# Changing a minibinder one residue at a time against a phage coil-containing protein

The target was a coil-containing protein from an unclassified member of the Caudoviricetes, and the sequence used may be just one domain of it.

Target: MSNEMTVKQATSLIQEKKAQVARMTSIFRAAKDDLALVQAATNSMIESGEIDLDAMEAIHNKAEQLKEVFAQITLETSMD

Starting design, a 75-residue minibinder: SPVEELEEALIAALPALATGGLSKEEARAETRRMEKEMMMKTMLEANPGLDPDDVDAAMDEFMEEVEEEAEEEEQ

This is the structural model for those sequences.
């Protein structure tokens, strides 16, 4: 029986997982518009078959915004 | 950086599309894969406590939702 988890340990792990899933869902909801714009710019270049510098700049800017969205959730949990 | 990796992948893929080395469907599939990798790396770098397997599953669901919205707008 040395490898069996306690009920309290299992419950705590489940609640931690639920909190992580909820945090991921909130992050994705905030990032949805940025991802859609990245995909639209990528699809535009695929349809034209040409590198478009304006589309590449848009992809860069929106991908950097995704980093800020992901980091913003982390900062909101800070006590500063 | 994940963003630069995505940009490099696009720069590599578009000439192959233009020369006929990739179909549009193949280019779209490859860029979707690279977009997922960029999103995965960015998420895990910002949130190192998350389980990569959980992020992977949630990312698949999220990207599916975005694709469904795009398909509905084509009508």
């Amino acid at each position: 029986m040395s490898n069996e988890m306690t009920v309290k340990q299992a419950t705590s792990l489940i609640q931690e997982k639920k909190a992580q899933v909820a945090r991921m869902t909130s992050i994705f909801r905030a990032a949805k518009d940025d991802l859609a714009l990245v995909q639209a710019a990528t699809n535009s270049m695929i349809e034209s078959g040409e590198i478009d510098l304006d589309a590449m700049e848009a992809i860069h800017n929106k991908a950097e915004q995704l980093k800020e969205v992901f980091a913003q959730i982390t900062l909101e949990t800070s006590m500063d | 950086s994940p963003v630069e990796e995505l940009e490099e992948a696009l720069i590599a893929a578009l000439p192959a599309l233009a020369t006929g080395g990739l179909s549009k469907e193949e280019a779209r599939a490859e860029t979707r894969r690279m977009e997922k990798e960029m999103m995965m790396k960015t998420m895990l770098e910002a949130n190192p406590g998350l389980d990569p397997d959980d992020v992977d599953a949630a990312m698949d669901e999220f990207m599916e939702e975005v694709e469904e919205e795009a398909e509905e707008e084509e009508q």

The site ran along the target's helices. It mixed hydrophobic residues, including M24, F28, L35, M45, I46, M56 and F70, with polar and charged ones such as K32, Q39, E47 and K67. The starting binder met this surface with all three of its helices and the loop between helices 2 and 3.

All structures and effects on binding described here were computed, and none was measured. Each variant carried a single change to the binder and was compared with the parent, meaning the best design up to that point.

## 1. E35L

Replacing glutamate with leucine at binder position 35, in helix 2, was predicted to improve binding. The glutamate had formed a hydrogen bond with target T42, whereas the leucine packed against target Q39. The binder also shifted on the target. Its V3 gained contacts with target L66, K67 and F70, while binder E7, L14 and T31 lost touch with target M56, I51 and I46, respectively.

Burying a carboxylate costs it favorable interactions with water, and a hydrogen bond may not have repaid that cost. Leucine would avoid the penalty, although the new pose could also have contributed. E35L was carried forward.

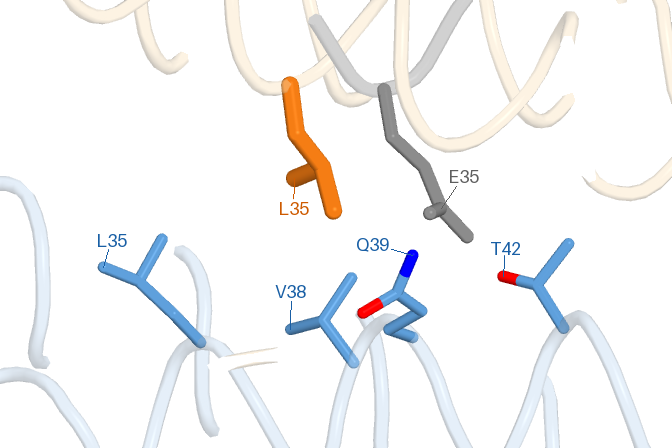
E35L beside target L35, V38, Q39 and T42, with the old side chain in gray, the new one in orange and target residues in blue. In every panel, a dashed line is a polar contact in that particular model; the text counts only contacts that most of the models share.

## 2. L35I

With L35I at the same binder position, predicted binding stayed about level. Isoleucine rested against target Q39 just as leucine had, and a distant contact between binder N47 and target T77 disappeared. The two side chains are equal in size but branch differently, which suggested that nonpolar character mattered more here than exact shape. The parent kept its leucine.

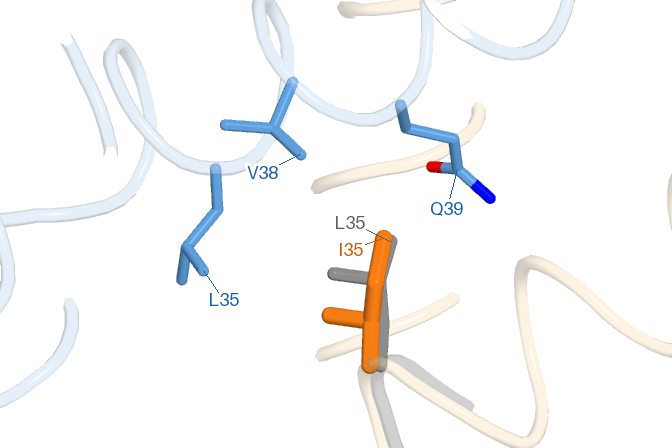
L35I with target L35, V38 and Q39.

## 3. T42Q

T42Q, further along binder helix 2, was predicted to destabilize the complex severely. Threonine had nestled against a hydrophobic group formed by target F28, F70 and I73. Glutamine kept only F70 from that group, lying against target K67 and donating a hydrogen bond to the backbone of target A63. Helix 1 contacts changed too, with binder V3 leaving target L66, K67 and F70 for H60.

The longer, more polar side chain probably fitted poorly between the aromatic rings, and its new hydrogen bond did not appear to compensate. The change was dropped.

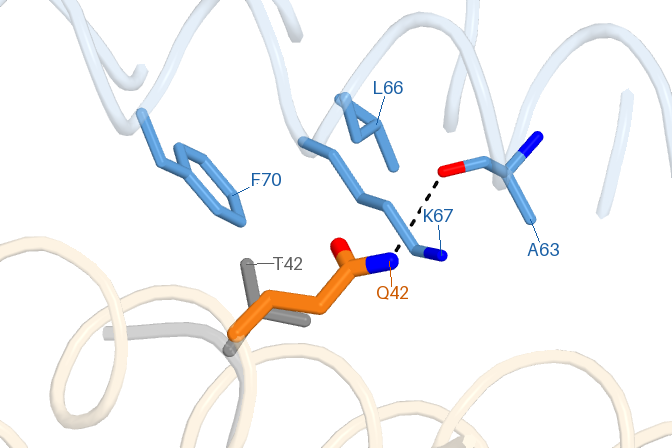
T42Q with target A63, L66, K67 and F70, the old binder overlaid on the new pose.

## 4. E69N

In binder helix 3, E69N was expected neither to help nor to hurt. The glutamate had touched target D33 and A36, placing its negative charge near that of D33. Asparagine replaced this pairing with a hydrogen bond to D33 and also contacted target K32. Removing like charges looks attractive, but water may already have screened much of the repulsion. The parent retained E69.

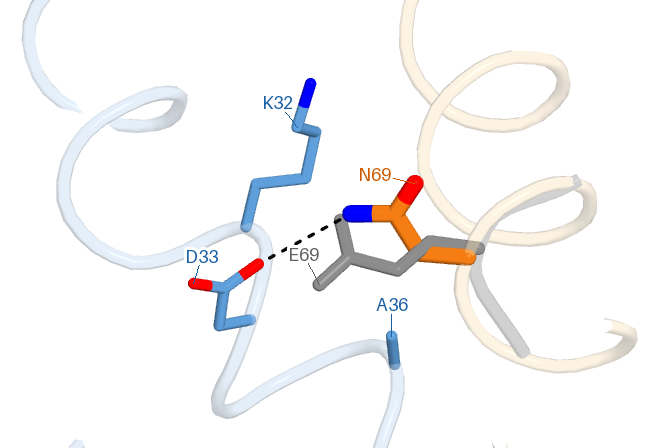
E69N alongside target K32, D33 and A36.

## 5. T42I

Changing binder T42 to isoleucine left the predicted stability of the complex essentially unchanged. The new side chain stayed against target F28 and F70, although it no longer touched I73. Threonine and isoleucine both branch at the beta carbon, and glutamine does not. Taken together, the variants suggested that a compact side chain able to meet both rings suited this position, and that the hydroxyl was optional. Threonine stayed.

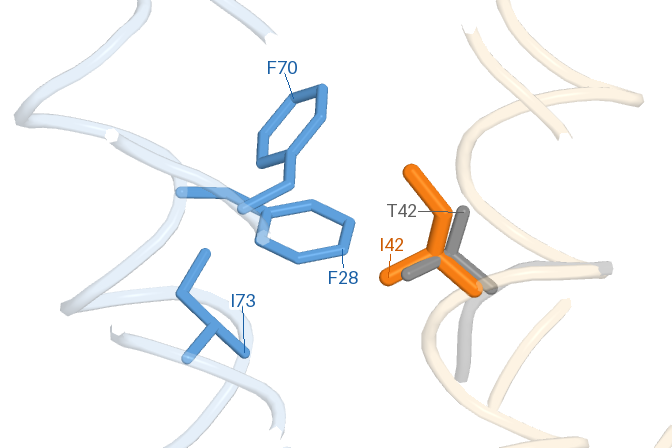
T42I next to target F28, F70 and I73.

## 6. L14D

The helix 1 change L14D was predicted to impair binding greatly. Binder L14 had lain against target M45 and M56, matching a hydrocarbon side chain to a pair of nonpolar methionines. With aspartate, the binder could not be placed reliably on the target, so no new contacts could be read. A likely explanation was that a short, charged side chain both removed hydrophobic packing and resisted burial. The variant was discarded.

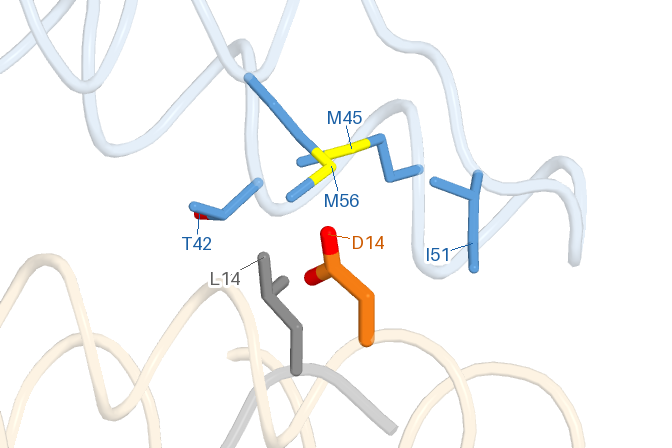
L14D with target T42, M45, I51 and M56.

## 7. E73D

Shortening binder E73 to aspartate, near the end of helix 3, made little difference to predicted binding. Both side chains touched target L37, and the rest of the interface held steady. Since charge and contact were preserved, the extra methylene of glutamate seemed to contribute little. The change was not adopted.

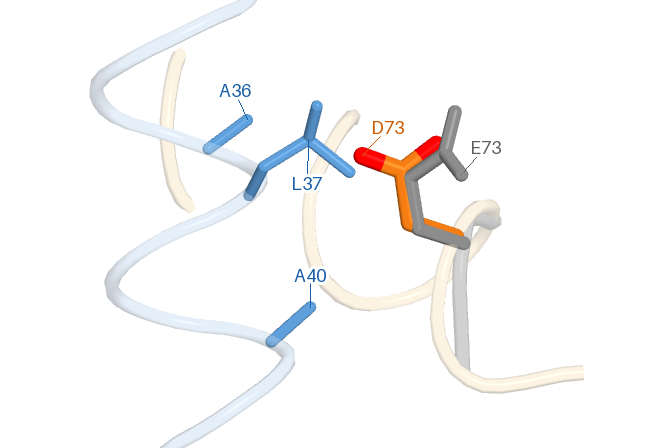
E73D near target A36, L37 and A40.

## 8. E4D

E4D, at the start of binder helix 1, was also expected to be neutral. Aspartate preserved the packing and the salt bridge that glutamate had made with target K67. It also lay near the negative charge of target E64, with no apparent net penalty. Either length of acid seemed acceptable, and the parent kept E4.

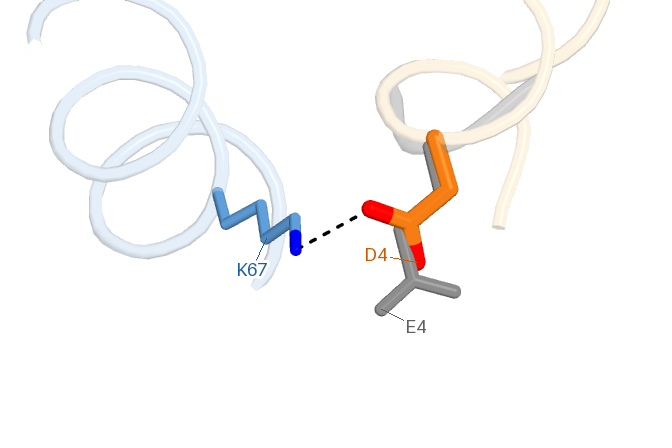
E4D and target K67.

## 9. F62M

Swapping binder F62 for methionine in helix 3 was expected to hurt. The phenylalanine ring had spanned target F28, R29, K32 and L35, whereas methionine reached only F28 and R29. Elsewhere, binder A18 exchanged target M45 for G49.

A broad, rigid ring can cover both hydrophobic residues and the aliphatic stems of arginine and lysine. Methionine is nonpolar too, but was probably too slender to fill the same space. Phenylalanine was retained.

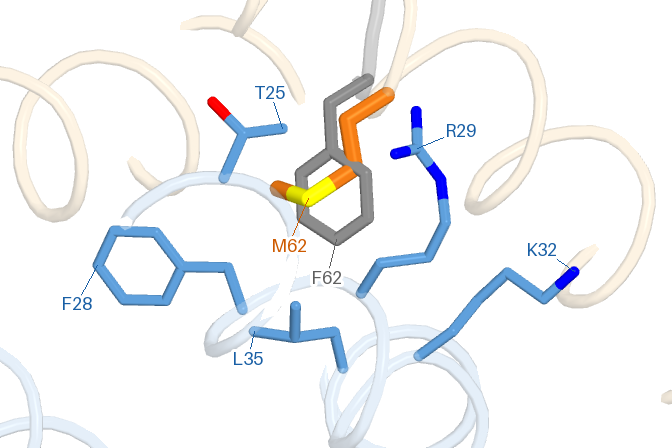
F62M among target T25, F28, R29, K32 and L35.

## 10. F62D

F62D, at the same binder position, was predicted to destabilize the complex. Of the ring's former partners, aspartate touched only target F28, and it formed no salt bridge with target R29 or K32. Other losses included the packing of binder T42 against target F28 and a hydrogen bond from binder N47 to target Q20.

Nearby positive charges were therefore no guarantee that an acid would fit. Both replacements for F62 gave up target K32 and L35, pointing to surface coverage as the ring's likely contribution. The parent stood.

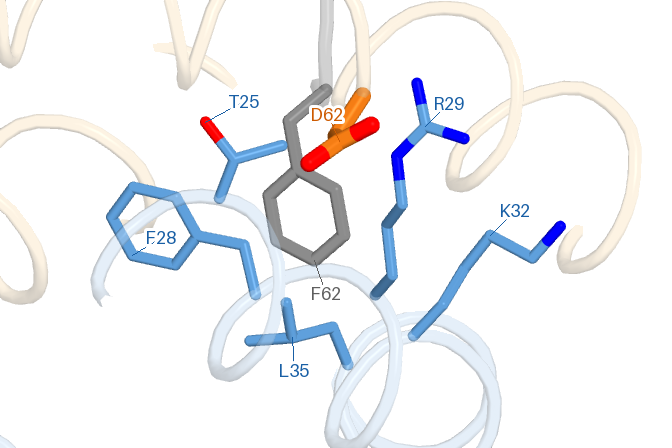
F62D among target T25, F28, R29, K32 and L35.

## 11. L6Y

Introducing tyrosine in place of binder L6, in helix 1, was predicted to stabilize the complex. Leucine had made no consistent contact with the target, but the longer tyrosine reached target V38. Helix 2 gained interactions as well: binder R28 met target I46, binder T31 hydrogen-bonded to target Q39, and binder L35 packed against the target's own L35. In exchange, binder V3 lost target L66 and binder L14 lost target M56.

The ring plausibly filled space that leucine had left open, and some of the benefit may have come from helix 2 settling against the target. This variant, carrying both E35L and L6Y, became the parent.

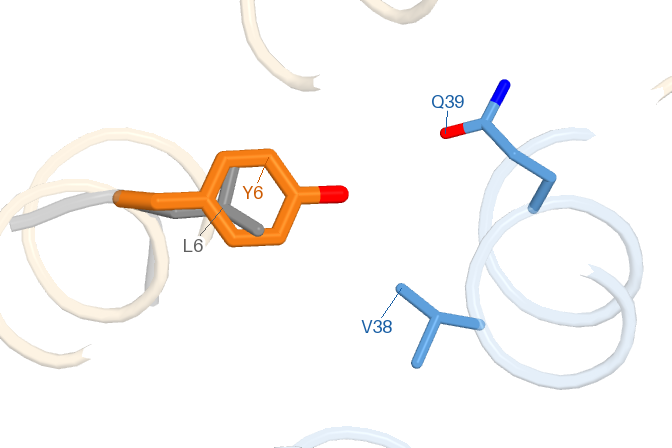
L6Y beside target V38 and Q39.

## 12. M39G

M39G removed a side chain from binder helix 2 and was predicted to impair binding. Methionine had leaned on target F28, while glycine had no lasting contact. Binder M43 also lost target V21, and binder M59 lost target T25. The change probably left a gap in the hydrophobic packing around target F28, and glycine's low helix propensity may have added to the cost. M39 remained in the parent.

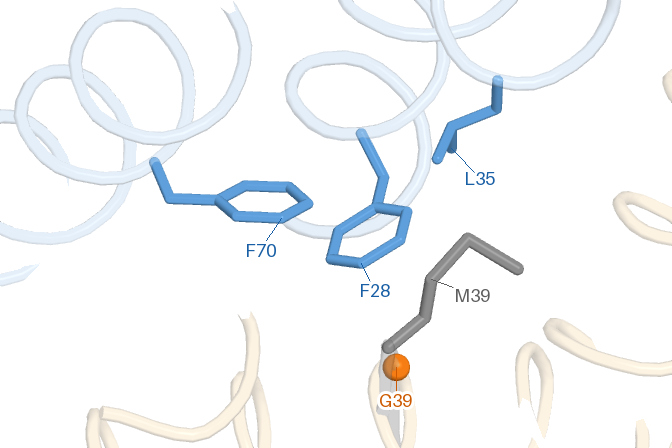
M39G with target F28, L35 and F70.

## 13. L17N

The L17N variant, altered in binder helix 1, was expected to hurt binding. Leucine had only grazed target I46, and asparagine made similarly faint contact with I46 and G49, so the local contacts did not explain the result. The pose moved, however. Binder Y6 picked up target T42 and I59, while binder V3 lost target F70 and binder E4 lost its salt bridge to target K67.

Leucine may have helped hold the binder's own helices in position, a role poorly suited to the polar, less helix-friendly asparagine. The change was rejected.

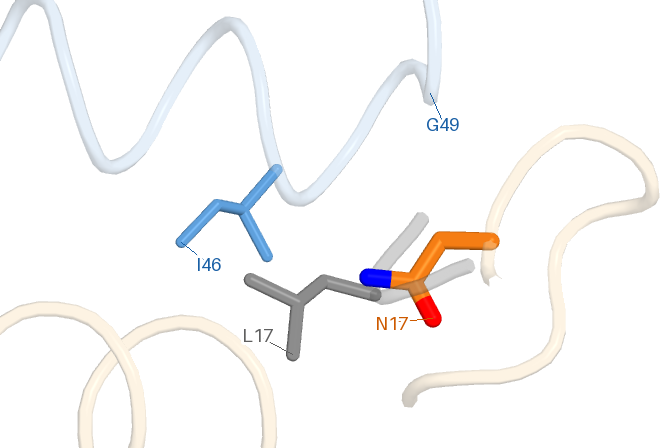
L17N with target I46 and G49, the old binder superimposed on the new pose.

## 14. A12E

Predicted binding was about the same after A12E in binder helix 1. Neither alanine nor glutamate engaged the target in any sustained way. The position presumably faced solvent, where a larger, charged side chain is easily accommodated. The parent kept alanine.

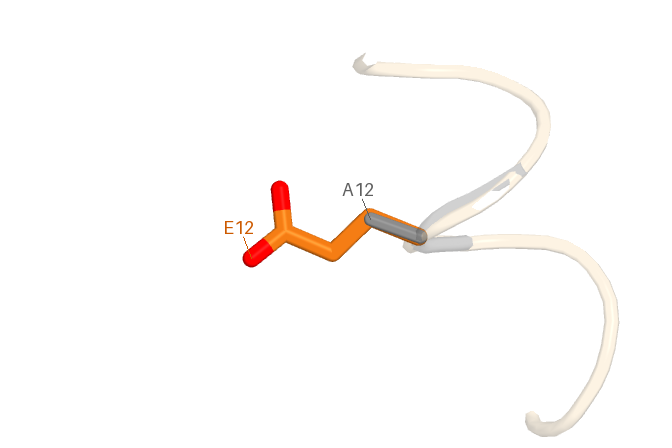
A12E, with no target residue near enough to be drawn.

## 15. A18K

A18K, also in binder helix 1, was predicted to impair binding by a large margin. Alanine had sat against G49 in a target loop. Lysine instead formed a salt bridge with target E50, and the binder shifted. As with L17N, binder Y6 gained target T42 and I59, while binder V3 and E4 came away from target F70 and K67.

A methyl group can approach a glycine closely, and the long lysine may have been unable to fit without displacing the helix. The new salt bridge evidently did not offset the disruption, and A18 was kept.

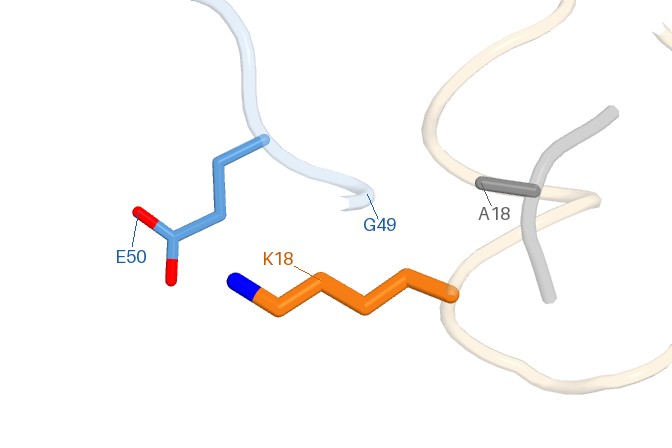
A18K with target G49 and E50, the old binder overlaid on the new pose.

## 16. R28K

Exchanging binder R28 for lysine in helix 2 was predicted neither to stabilize nor to destabilize the complex. Lysine reproduced the packing against target N43, I46 and E47, along with the salt bridge to E47. Elsewhere, binder E67 gained contacts with target Q39 and N43, and binder L14 lost target M45. Either long, positive side chain appeared to serve, and arginine stayed.

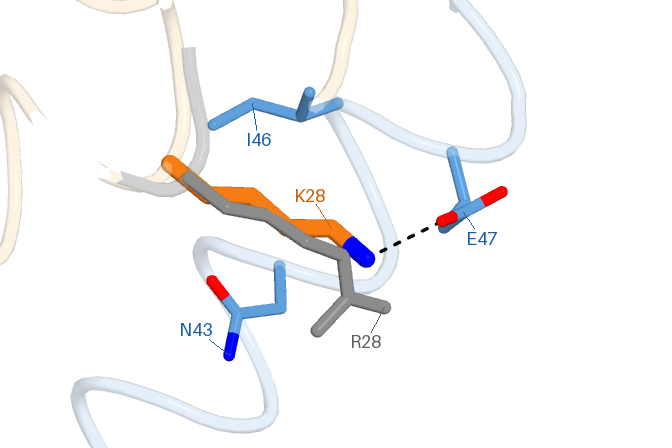
R28K beside target N43, I46 and E47.

## 17. E4A

Trimming binder E4 to alanine was expected to have no appreciable effect. Alanine merely brushed target K67 and could not form glutamate's salt bridge, but binder E7, one turn along helix 1, paired with K67 instead. That substitution may explain why the loss was tolerated. The parent was left as it was.

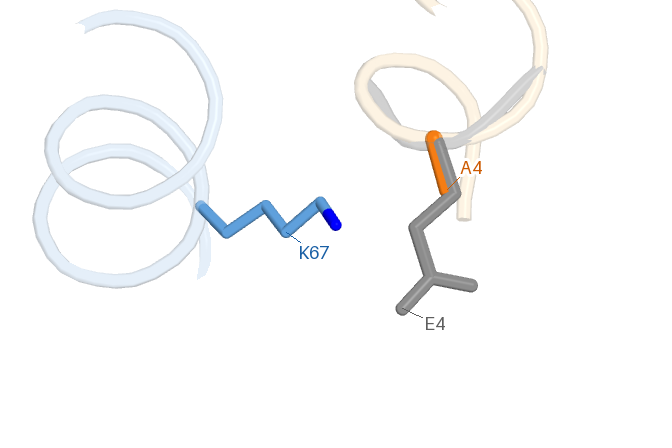
E4A and target K67.

## The final design

The best design was variant 11, which combined E35L and L6Y. It was predicted to bind far better than the starting design, and its interface was modelled with confidence.

Final sequence: SPVEEYEEALIAALPALATGGLSKEEARAETRRMLKEMMMKTMLEANPGLDPDDVDAAMDEFMEEVEEEAEEEEQ

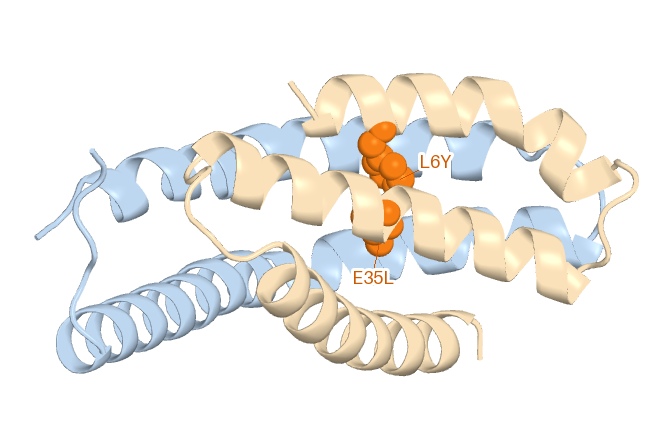
The whole final complex, with the target in pale blue, the binder in pale orange and the side chains from L6Y and E35L as orange spheres.

## What this target wanted from a binder

The predictions favored close hydrophobic packing around target F28 and F70. On the binder, that meant a broad aromatic ring at position 62, methionine rather than glycine at 39, and a compact, beta-branched threonine or isoleucine at 42. Near target V38 and Q39, they favored leucine or isoleucine at binder position 35 and the reach of tyrosine at 6. Toward target M45, I46 and G49, the preferred binder residues were leucines at 14 and 17 and a small alanine at 18.

The charged positions were more forgiving. Binder position 28 accepted arginine or lysine opposite target E47, and the changes tried at binder positions 4, 69 and 73 had little predicted effect, as did adding a charge at 12. The predictions argued against placing charges or long polar groups in hydrophobic patches, stripping bulk from around target F28, and crowding the target's G49 loop. Where a change disturbed that packing, even a new hydrogen bond or salt bridge was not predicted to make up for it.